The target was the bacterial epoxyqueuosine reductase QueH.

Target sequence: MISSSSLLLHCCCGPCATASIDRFVQLGYKVVPYFFNPNIEPSDERKRRLDAFLVVCQSKMLTPIVEDHPDYSHKRGQDRCFSCYSVRLERAKLAAQRFGLEFFSTSLLISPYQKHELIKQVGSGLEGFVYEDLRPFYKDSQQQAKELGIYRQKYCACLESLEESKWLAKRKSEMKRQKSGPTEEWVPRWLVK

Starting minibinder: MKKTLYDILLEVLRKGPFIVVDENGIEIRDEEDLEEYLRKNGDGERFYLILTEDGIIIIKRIR

Computed backbone of the complex, before any changes:
């Protein structure tokens, strides 16, 4: 039986949407891309990611849904990631229901920098969630983004991750300038698992 | 493509109580309104849908 099931795909950004859309289409879904990312800071960054996402959807001849939201008050600390995943996946489920779409998933599952097991945990508690390990397609997503000339972000989304990404970029630049630095890589704890 | 927007909104228009409007606030009430909208606005343009907190769906053109 050929699946004709509809799937709403939460997309965190343009690059992650490229190969994530392709994979769910390959699996037989009619994909409806969905953008709801109230966690993205600052607002200029959200606009840049939205614009890139729209270019991707246009290139794949898909009509996305963009959910409007009030200002989002960010949590800080250890439970921040759980809260951010929960808000986005719960709203994705509701949007799928409103548009009569049977299933939903998230392009967050493509990123090696996301807390993959936590996303799976949050999603498994939501009816209609389809888990797919998209990480094998990460390199393809980056290549597609490059070919489209769209914005490729350097940090997760929040002010805390922005400060961590600035630190990492500074460290990487310093190691490259020295050339004789160690090949092993020390990473901040927020980049681990 | 017109059929992608049409397919998404057709389910919404058939099933009930959501309000669909164009960029000018004019309601798209049924299939006939949607077909007329696409005829007037549609060939070659790309669209996206804004879902508001109140459950209103706004058809937007990209750019």
């Amino acid at each position: 039986m050929i699946s004709s099931s509809s799937l709403l795909l939460h997309c965190c950004c343009g690059p992650c949407a490229t190969a994530s859309i392709d994979r769910f289409v390959q699996l037989g879904y009619k994909v409806v891309p969905y953008f709801f990312n109230p966690n993205i800071e600052p607002s200029d960054e959200r606009k840049r990611r939205l614009d890139a996402f729209l270019v991707v959807c246009q290139s794949k001849m898909l009509t996305p849904i963009v959910e409007d939201h009030p200002d989002y008050s960010h949590k800080r600390g250890q439970d921040r990631c759980f809260s951010c995943y929960s808000v986005r996946l719960e709203r994705a489920k509701l949007a799928a229901q409103r548009f009569g779409l049977e299933f939903f998933s998230t392009s967050l599952l493509i990123s090696p920098y996301q807390k993959h097991e936590l996303i799976k945990q949050v999603g498994s508690g939501l009816e209609g969630f389809v888990y797919e390990d998209l990480r094998p397609f990460y390199k393809d997503s980056q290549q597609q983004a490059k070919e489209l000339g769209i914005y490729r972000q350097k940090y997760c989304a929040c002010l805390e991750s922005l400060e961590e990404s600035k630190w990492l970029a500074k460290r990487k630049s310093e190691m490259k300038r020295q050339k004789s630095g160690p090949t092993e890589e020390w990473v901040p704890r927020w980049l681990v698992k | 493509m017109k059929k992608t927007l049409y397919d998404i909104l057709l389910e919404v228009l058939r099933k009930g109580p959501f309000i669909v409007v164009d960029e000018n606030g004019i309601e798209i009430r049924d299939e006939e309104d949607l077909e007329e909208y696409l005829r007037k606005n549609g060939d070659g343009e790309r669209f996206y849908l804004i879902l508001t907190e109140d459950g209103i769906i706004i058809i937007k053109r990209i750019r």

All structures and effects described here came from computation, and none was measured by experiment.

## Candidate 1

The p.Ile8Glu, p.Leu49Phe, p.Leu51Ile variant was built from the starting design, the first parent. It was predicted to be much the weaker binder, and no reliable pose emerged. In the parent, helix residue Ile8 lay against target Val32, Thr63 and Phe99, while Leu49 and Leu51 formed backbone hydrogen bonds along the target's Pro64–Asp68 stretch. Burying a carboxylate at position 8 could have been costly, though its effect was not isolated.

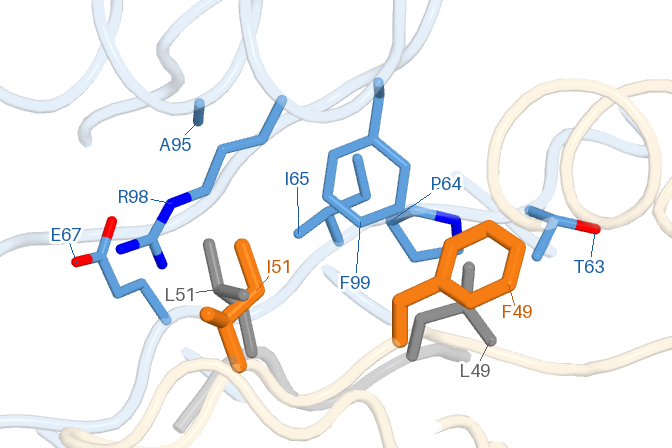
Binder p.Leu51Ile and p.Leu49Phe are overlaid on the parent's pose near target Ile65, Glu67 and Phe99, with old side chains gray, new ones orange and target residues blue. Each close-up shows one of several predicted models, with close polar atoms joined by dashes; the text goes by what most predictions agree on, which may be fewer bonds.

## Candidate 2

It seemed from the prediction that the p.Arg46Leu, p.Leu51Thr, p.Gly55Glu variant bound less strongly than the parent. Binder Arg46 had rested on target Gln58, Leu51 had met Glu67 and Arg98, and Gly55 had grazed Arg98. Polar threonine may have replaced leucine's packing poorly, but the variant's placement was too uncertain to tell.

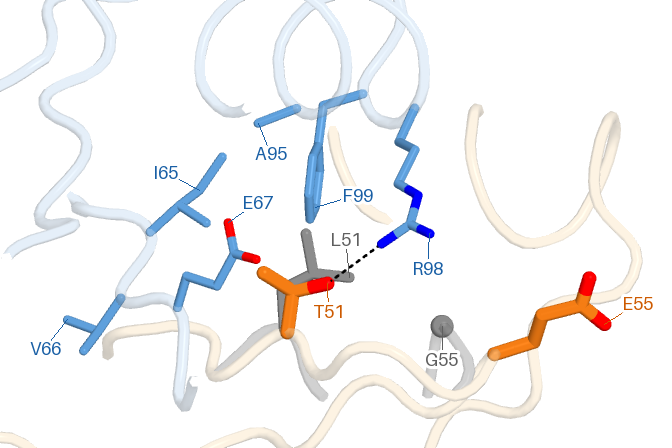
Binder p.Leu51Thr and p.Gly55Glu are shown near target Glu67, Arg98 and Phe99.

## Candidate 3

The p.Lys3Leu variant probably bound far more strongly, as modelled, and became the parent. Lys3, in the binder's N-terminal loop, had held no lasting contact, whereas leucine settled against target Lys30 and Val32. It likely covered nonpolar surface while removing a positive charge near the target's lysine. Binder Arg46 also moved from target Gln58 to Met61.

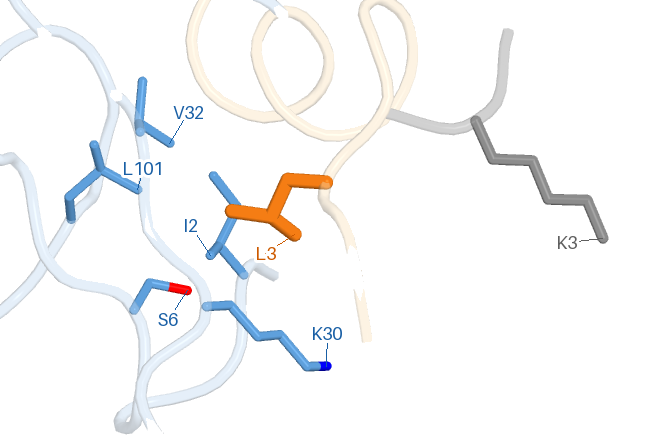
Binder p.Lys3Leu is shown near target Lys30 and Val32, with the old binder overlaid on the new pose.

## Candidate 4

The p.Val12Tyr, p.Arg14Tyr, p.Leu51Tyr variant was built from the new parent. It was computed to be the weaker binder by a wide margin and could not be placed reliably. Binder Val12 had touched target Phe99 and Leu51 had sat against Glu67 and Arg98, while Arg14 lacked a steady partner. Tyrosine may have crowded either occupied site.

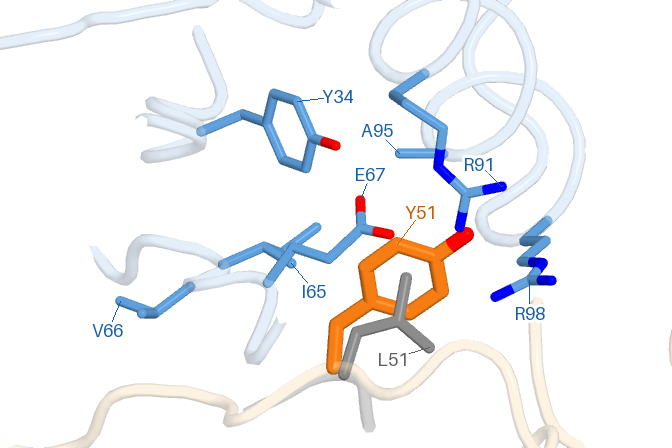
Binder p.Leu51Tyr is overlaid on the parent's pose near target Ile65, Glu67 and Arg98.

## Candidate 5

The modelling suggested that the p.Arg46Leu, p.Leu49Phe, p.Glu53Pro variant bound less strongly than the parent. Binder Phe49 kept the strand pairing and added target Thr63 and Phe99, while Leu46 reached Gln58 as well as Met61. However, Pro53, lacking an amide hydrogen, traded a backbone hydrogen bond with target Asp68 for packing, and binder Leu3 lost target Val32. These losses may have outweighed the added contacts.

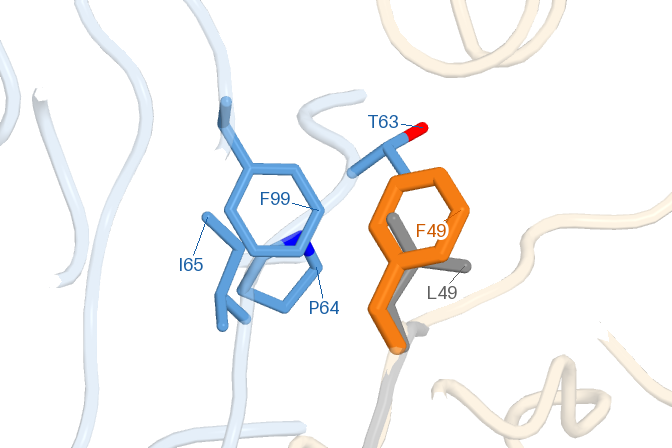
Binder p.Leu49Phe is shown near target Thr63, Ile65 and Phe99.

## Candidate 6

The p.Leu51Val variant was predicted to bind about as strongly as the parent, which was retained. Valine preserved the binder's backbone hydrogen bonds to target Val66 and Asp68, but leaned on Phe99 instead of Glu67 and Arg98. This small, strand-favoring residue apparently made an even exchange.

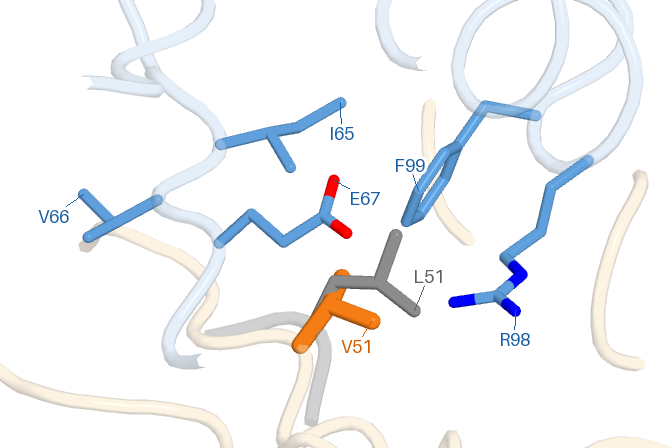
Binder p.Leu51Val is shown near target Val66, Glu67, Arg98 and Phe99.

## Candidate 7

The p.Lys2Ile, p.Leu3Asp, p.Leu49His variant was built from the same parent. It was modelled as a far weaker binder, with no dependable pose. Binder Lys2 had hydrogen-bonded to the backbone of target Lys60, which isoleucine's side chain could not do. Aspartate and histidine put polar groups where leucines had covered target Val32 and Ile65. Any of these could have contributed.

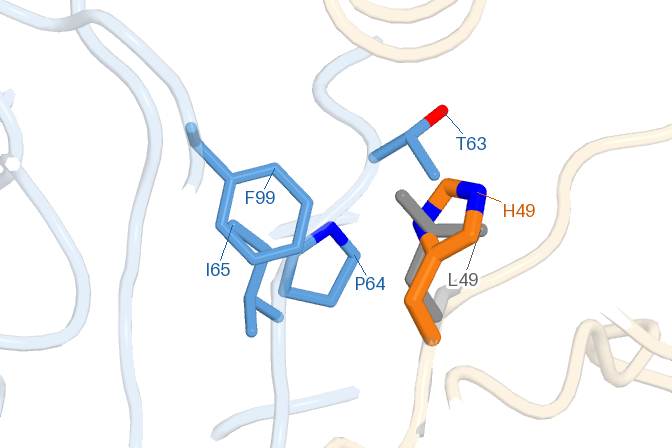
Binder p.Leu49His is shown near target Pro64, Ile65 and Phe99.

## Candidate 8

It appeared from the computation that the p.Leu5Ala, p.Tyr48Lys, p.Leu51Tyr variant bound much less strongly than the parent. Its position on the target was unresolved. Alanine shortened the binder side chain that had reached target Thr63, and lysine replaced a ring lying across Leu54, Pro64 and Val66. Both plausibly cost packing, and Tyr51 may again have been too bulky.

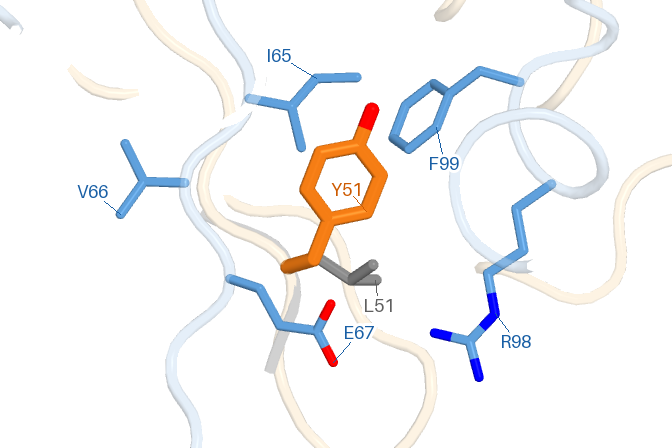
Binder p.Leu51Tyr is overlaid on the parent's pose near target Val66, Glu67 and Arg98.

## Candidate 9

The p.Met1Leu, p.Asp7Pro, p.Glu11Arg variant probably bound far less strongly, according to the model. Binder Leu1 remained peripheral. Arg11 and Lys15 gained hydrogen bonds to the backbones of target Gly100 and Gln97, respectively, but Lys2 lost its bond to Lys60. Position 7 stayed off the interface, although proline there may have distorted the binder's first helix.

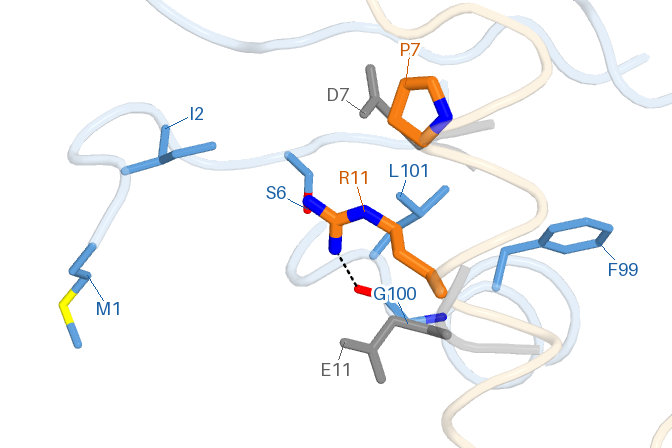
Binder p.Glu11Arg and p.Asp7Pro are shown near target Ile2, Phe99 and Gly100.

## Candidate 10

The p.Pro17Ile, p.Ile50Leu, p.Leu51Val variant was built from the p.Lys3Leu parent. It was predicted to be much the stronger binder and was carried forward. Binder Leu50 rested on target Val66, which isoleucine had only brushed, and Ile17 newly grazed Arg98. Val51 kept the strand pairing and touched Glu67 and Phe99.

Binder Phe18 gained target Phe99 and Ile62 gained Leu54, although Leu49 left Ile65 and Glu53 lost its backbone bond to Asp68. Because p.Leu51Val alone had been neutral, the gain probably required at least one of its companions.

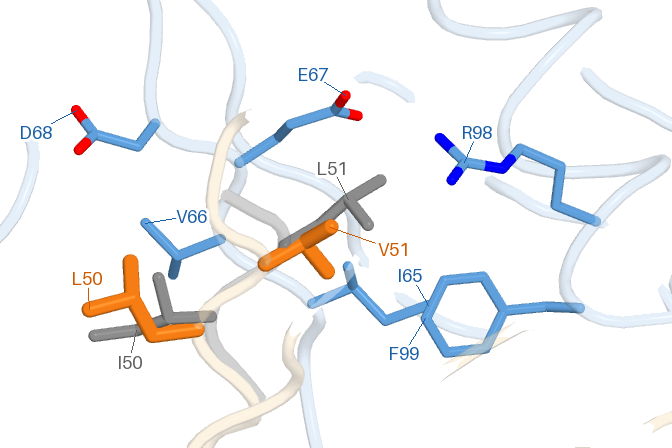
Binder p.Leu51Val and p.Ile50Leu are shown near target Val66, Glu67 and Phe99.

## Candidate 11

The prediction indicated that the p.Glu11Met, p.Ile17Glu, p.Thr52Ala variant bound far less strongly than the new parent. Binder Glu11 had hydrogen-bonded to the backbone of target Met1 and touched Ile2, and methionine did neither. Glu17 lost the light contact with target Arg98 despite its complementary charge, while position 52 still skimmed Asp68. Binder Leu49 regained target Ile65, apparently without compensating.

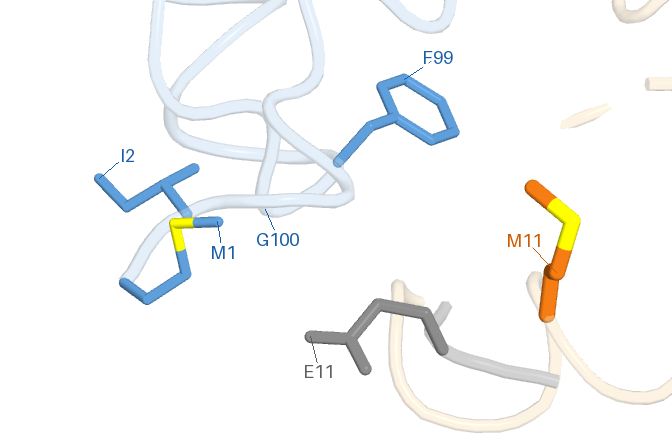
Binder p.Glu11Met is shown near target Met1, Ile2 and Phe99.

## Candidate 12

The p.Glu27Gln variant was expected to bind about as strongly as the parent and was not kept. Neither side chain at this binder loop position engaged the target steadily, which probably explained why removing the charge mattered little.

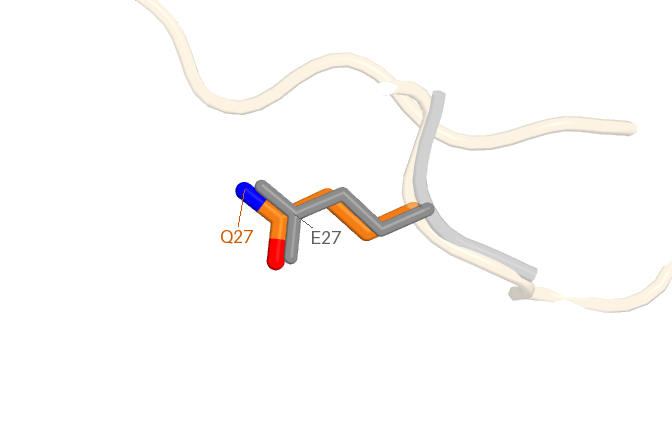
Binder p.Glu27Gln is shown with no target residue close enough to draw.

## Candidate 13

The p.Arg46Trp, p.Glu53Pro, p.Gly55Asp variant was built from the parent set by candidate 10. It was computed to be the stronger binder and became the parent. Binder Asp55 formed a salt bridge with target Arg98, which glycine had scarcely reached. Trp46 presented a broad ring to arginine's former partners, target Gln58 and Met61, and Lys15 gained Gly100.

Binder Pro53 lay against target Asp68 as well as Pro70. Unlike in candidate 5, the backbone bond at this position was already absent, so proline may have cost less. No substitution could be credited individually.

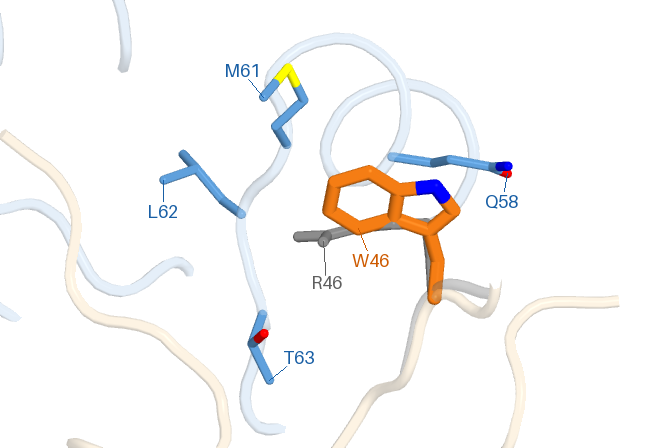
Binder p.Arg46Trp is shown near target Gln58 and Met61.

## Candidate 14

It seemed from the model that the p.Met1Tyr, p.Phe47His, p.Ile57Arg variant bound much less strongly than the new parent. Binder Tyr1 made firmer contact with target Lys30, and His47 remained marginal, but Arg57 abandoned isoleucine's contact with Phe99. The pose shifted, separating binder Leu5 from target Thr63 and Lys15 from Arg98 and Gly100. Replacing a hydrophobic strand residue with a charged one may have driven that movement.

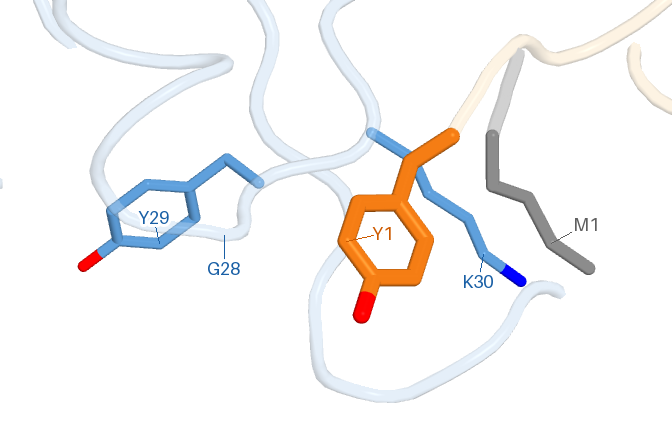
Binder p.Met1Tyr is shown near target Tyr29 and Lys30.

## Candidate 15

The p.Val12Leu, p.Lys15Tyr, p.Tyr48Trp variant was predicted to bind far less strongly than the parent. Binder Leu12 and Trp48 kept their predecessors' partners, but Tyr15 lost target Arg98 and Gly100. Binder Leu5, Ile17 and Ile62 also disengaged, although Leu49 recovered target Ile65. The larger side chains may have prevented close seating.

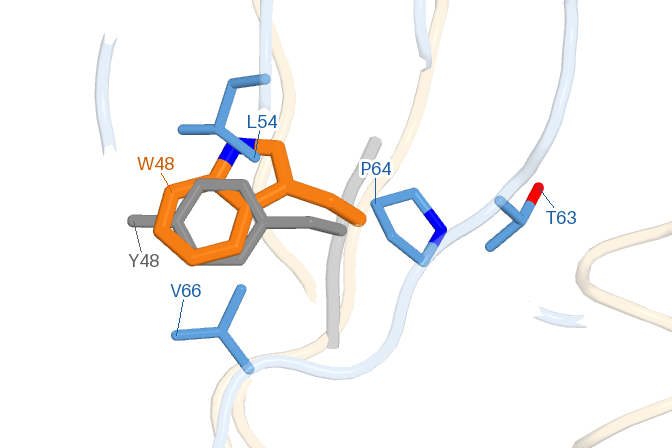
Binder p.Tyr48Trp is shown near target Leu54, Pro64 and Val66.

## What the predictions favored

Candidate 13 was the best design overall, with a confidently modelled interface and far stronger predicted binding than the start. It carried p.Lys3Leu, p.Pro17Ile, p.Arg46Trp, p.Ile50Leu, p.Leu51Val, p.Glu53Pro and p.Gly55Asp.

Final sequence: MKLTLYDILLEVLRKGIFIVVDENGIEIRDEEDLEEYLRKNGDGEWFYLLVTPDDIIIIKRIR

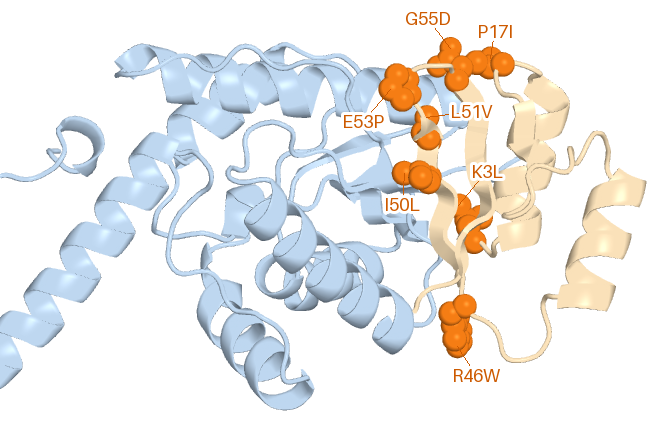
The final complex is shown with the target pale blue, the binder pale orange and side chains differing from the start as orange spheres.

The predictions favored a binder strand paired with target Pro64, Val66 and Asp68 through positions 49 and 51, with leucine at 49 and valine or leucine at 51. Binder Tyr48 and Leu50 covered target Val66, while hydrophobic Ile8, Val12, Phe18 and Ile57 gathered around target Phe99. Leucine at binder position 3, against target Lys30 and Val32, was the only gain demonstrated in isolation.

At the edges, the favored binder placed Trp46 against target Gln58 and Met61, Pro53 against Asp68 and Pro70, and acidic Asp55 opposite Arg98. It also retained Lys2, Leu5, Glu11 and Lys15.

The features to avoid were inferred from combined substitutions and so remained tentative. They were charges at binder positions 3, 8, 48 or 57, polar residues at 49 or 51, proline within the first helix, and tyrosine at 12, 15 or 51.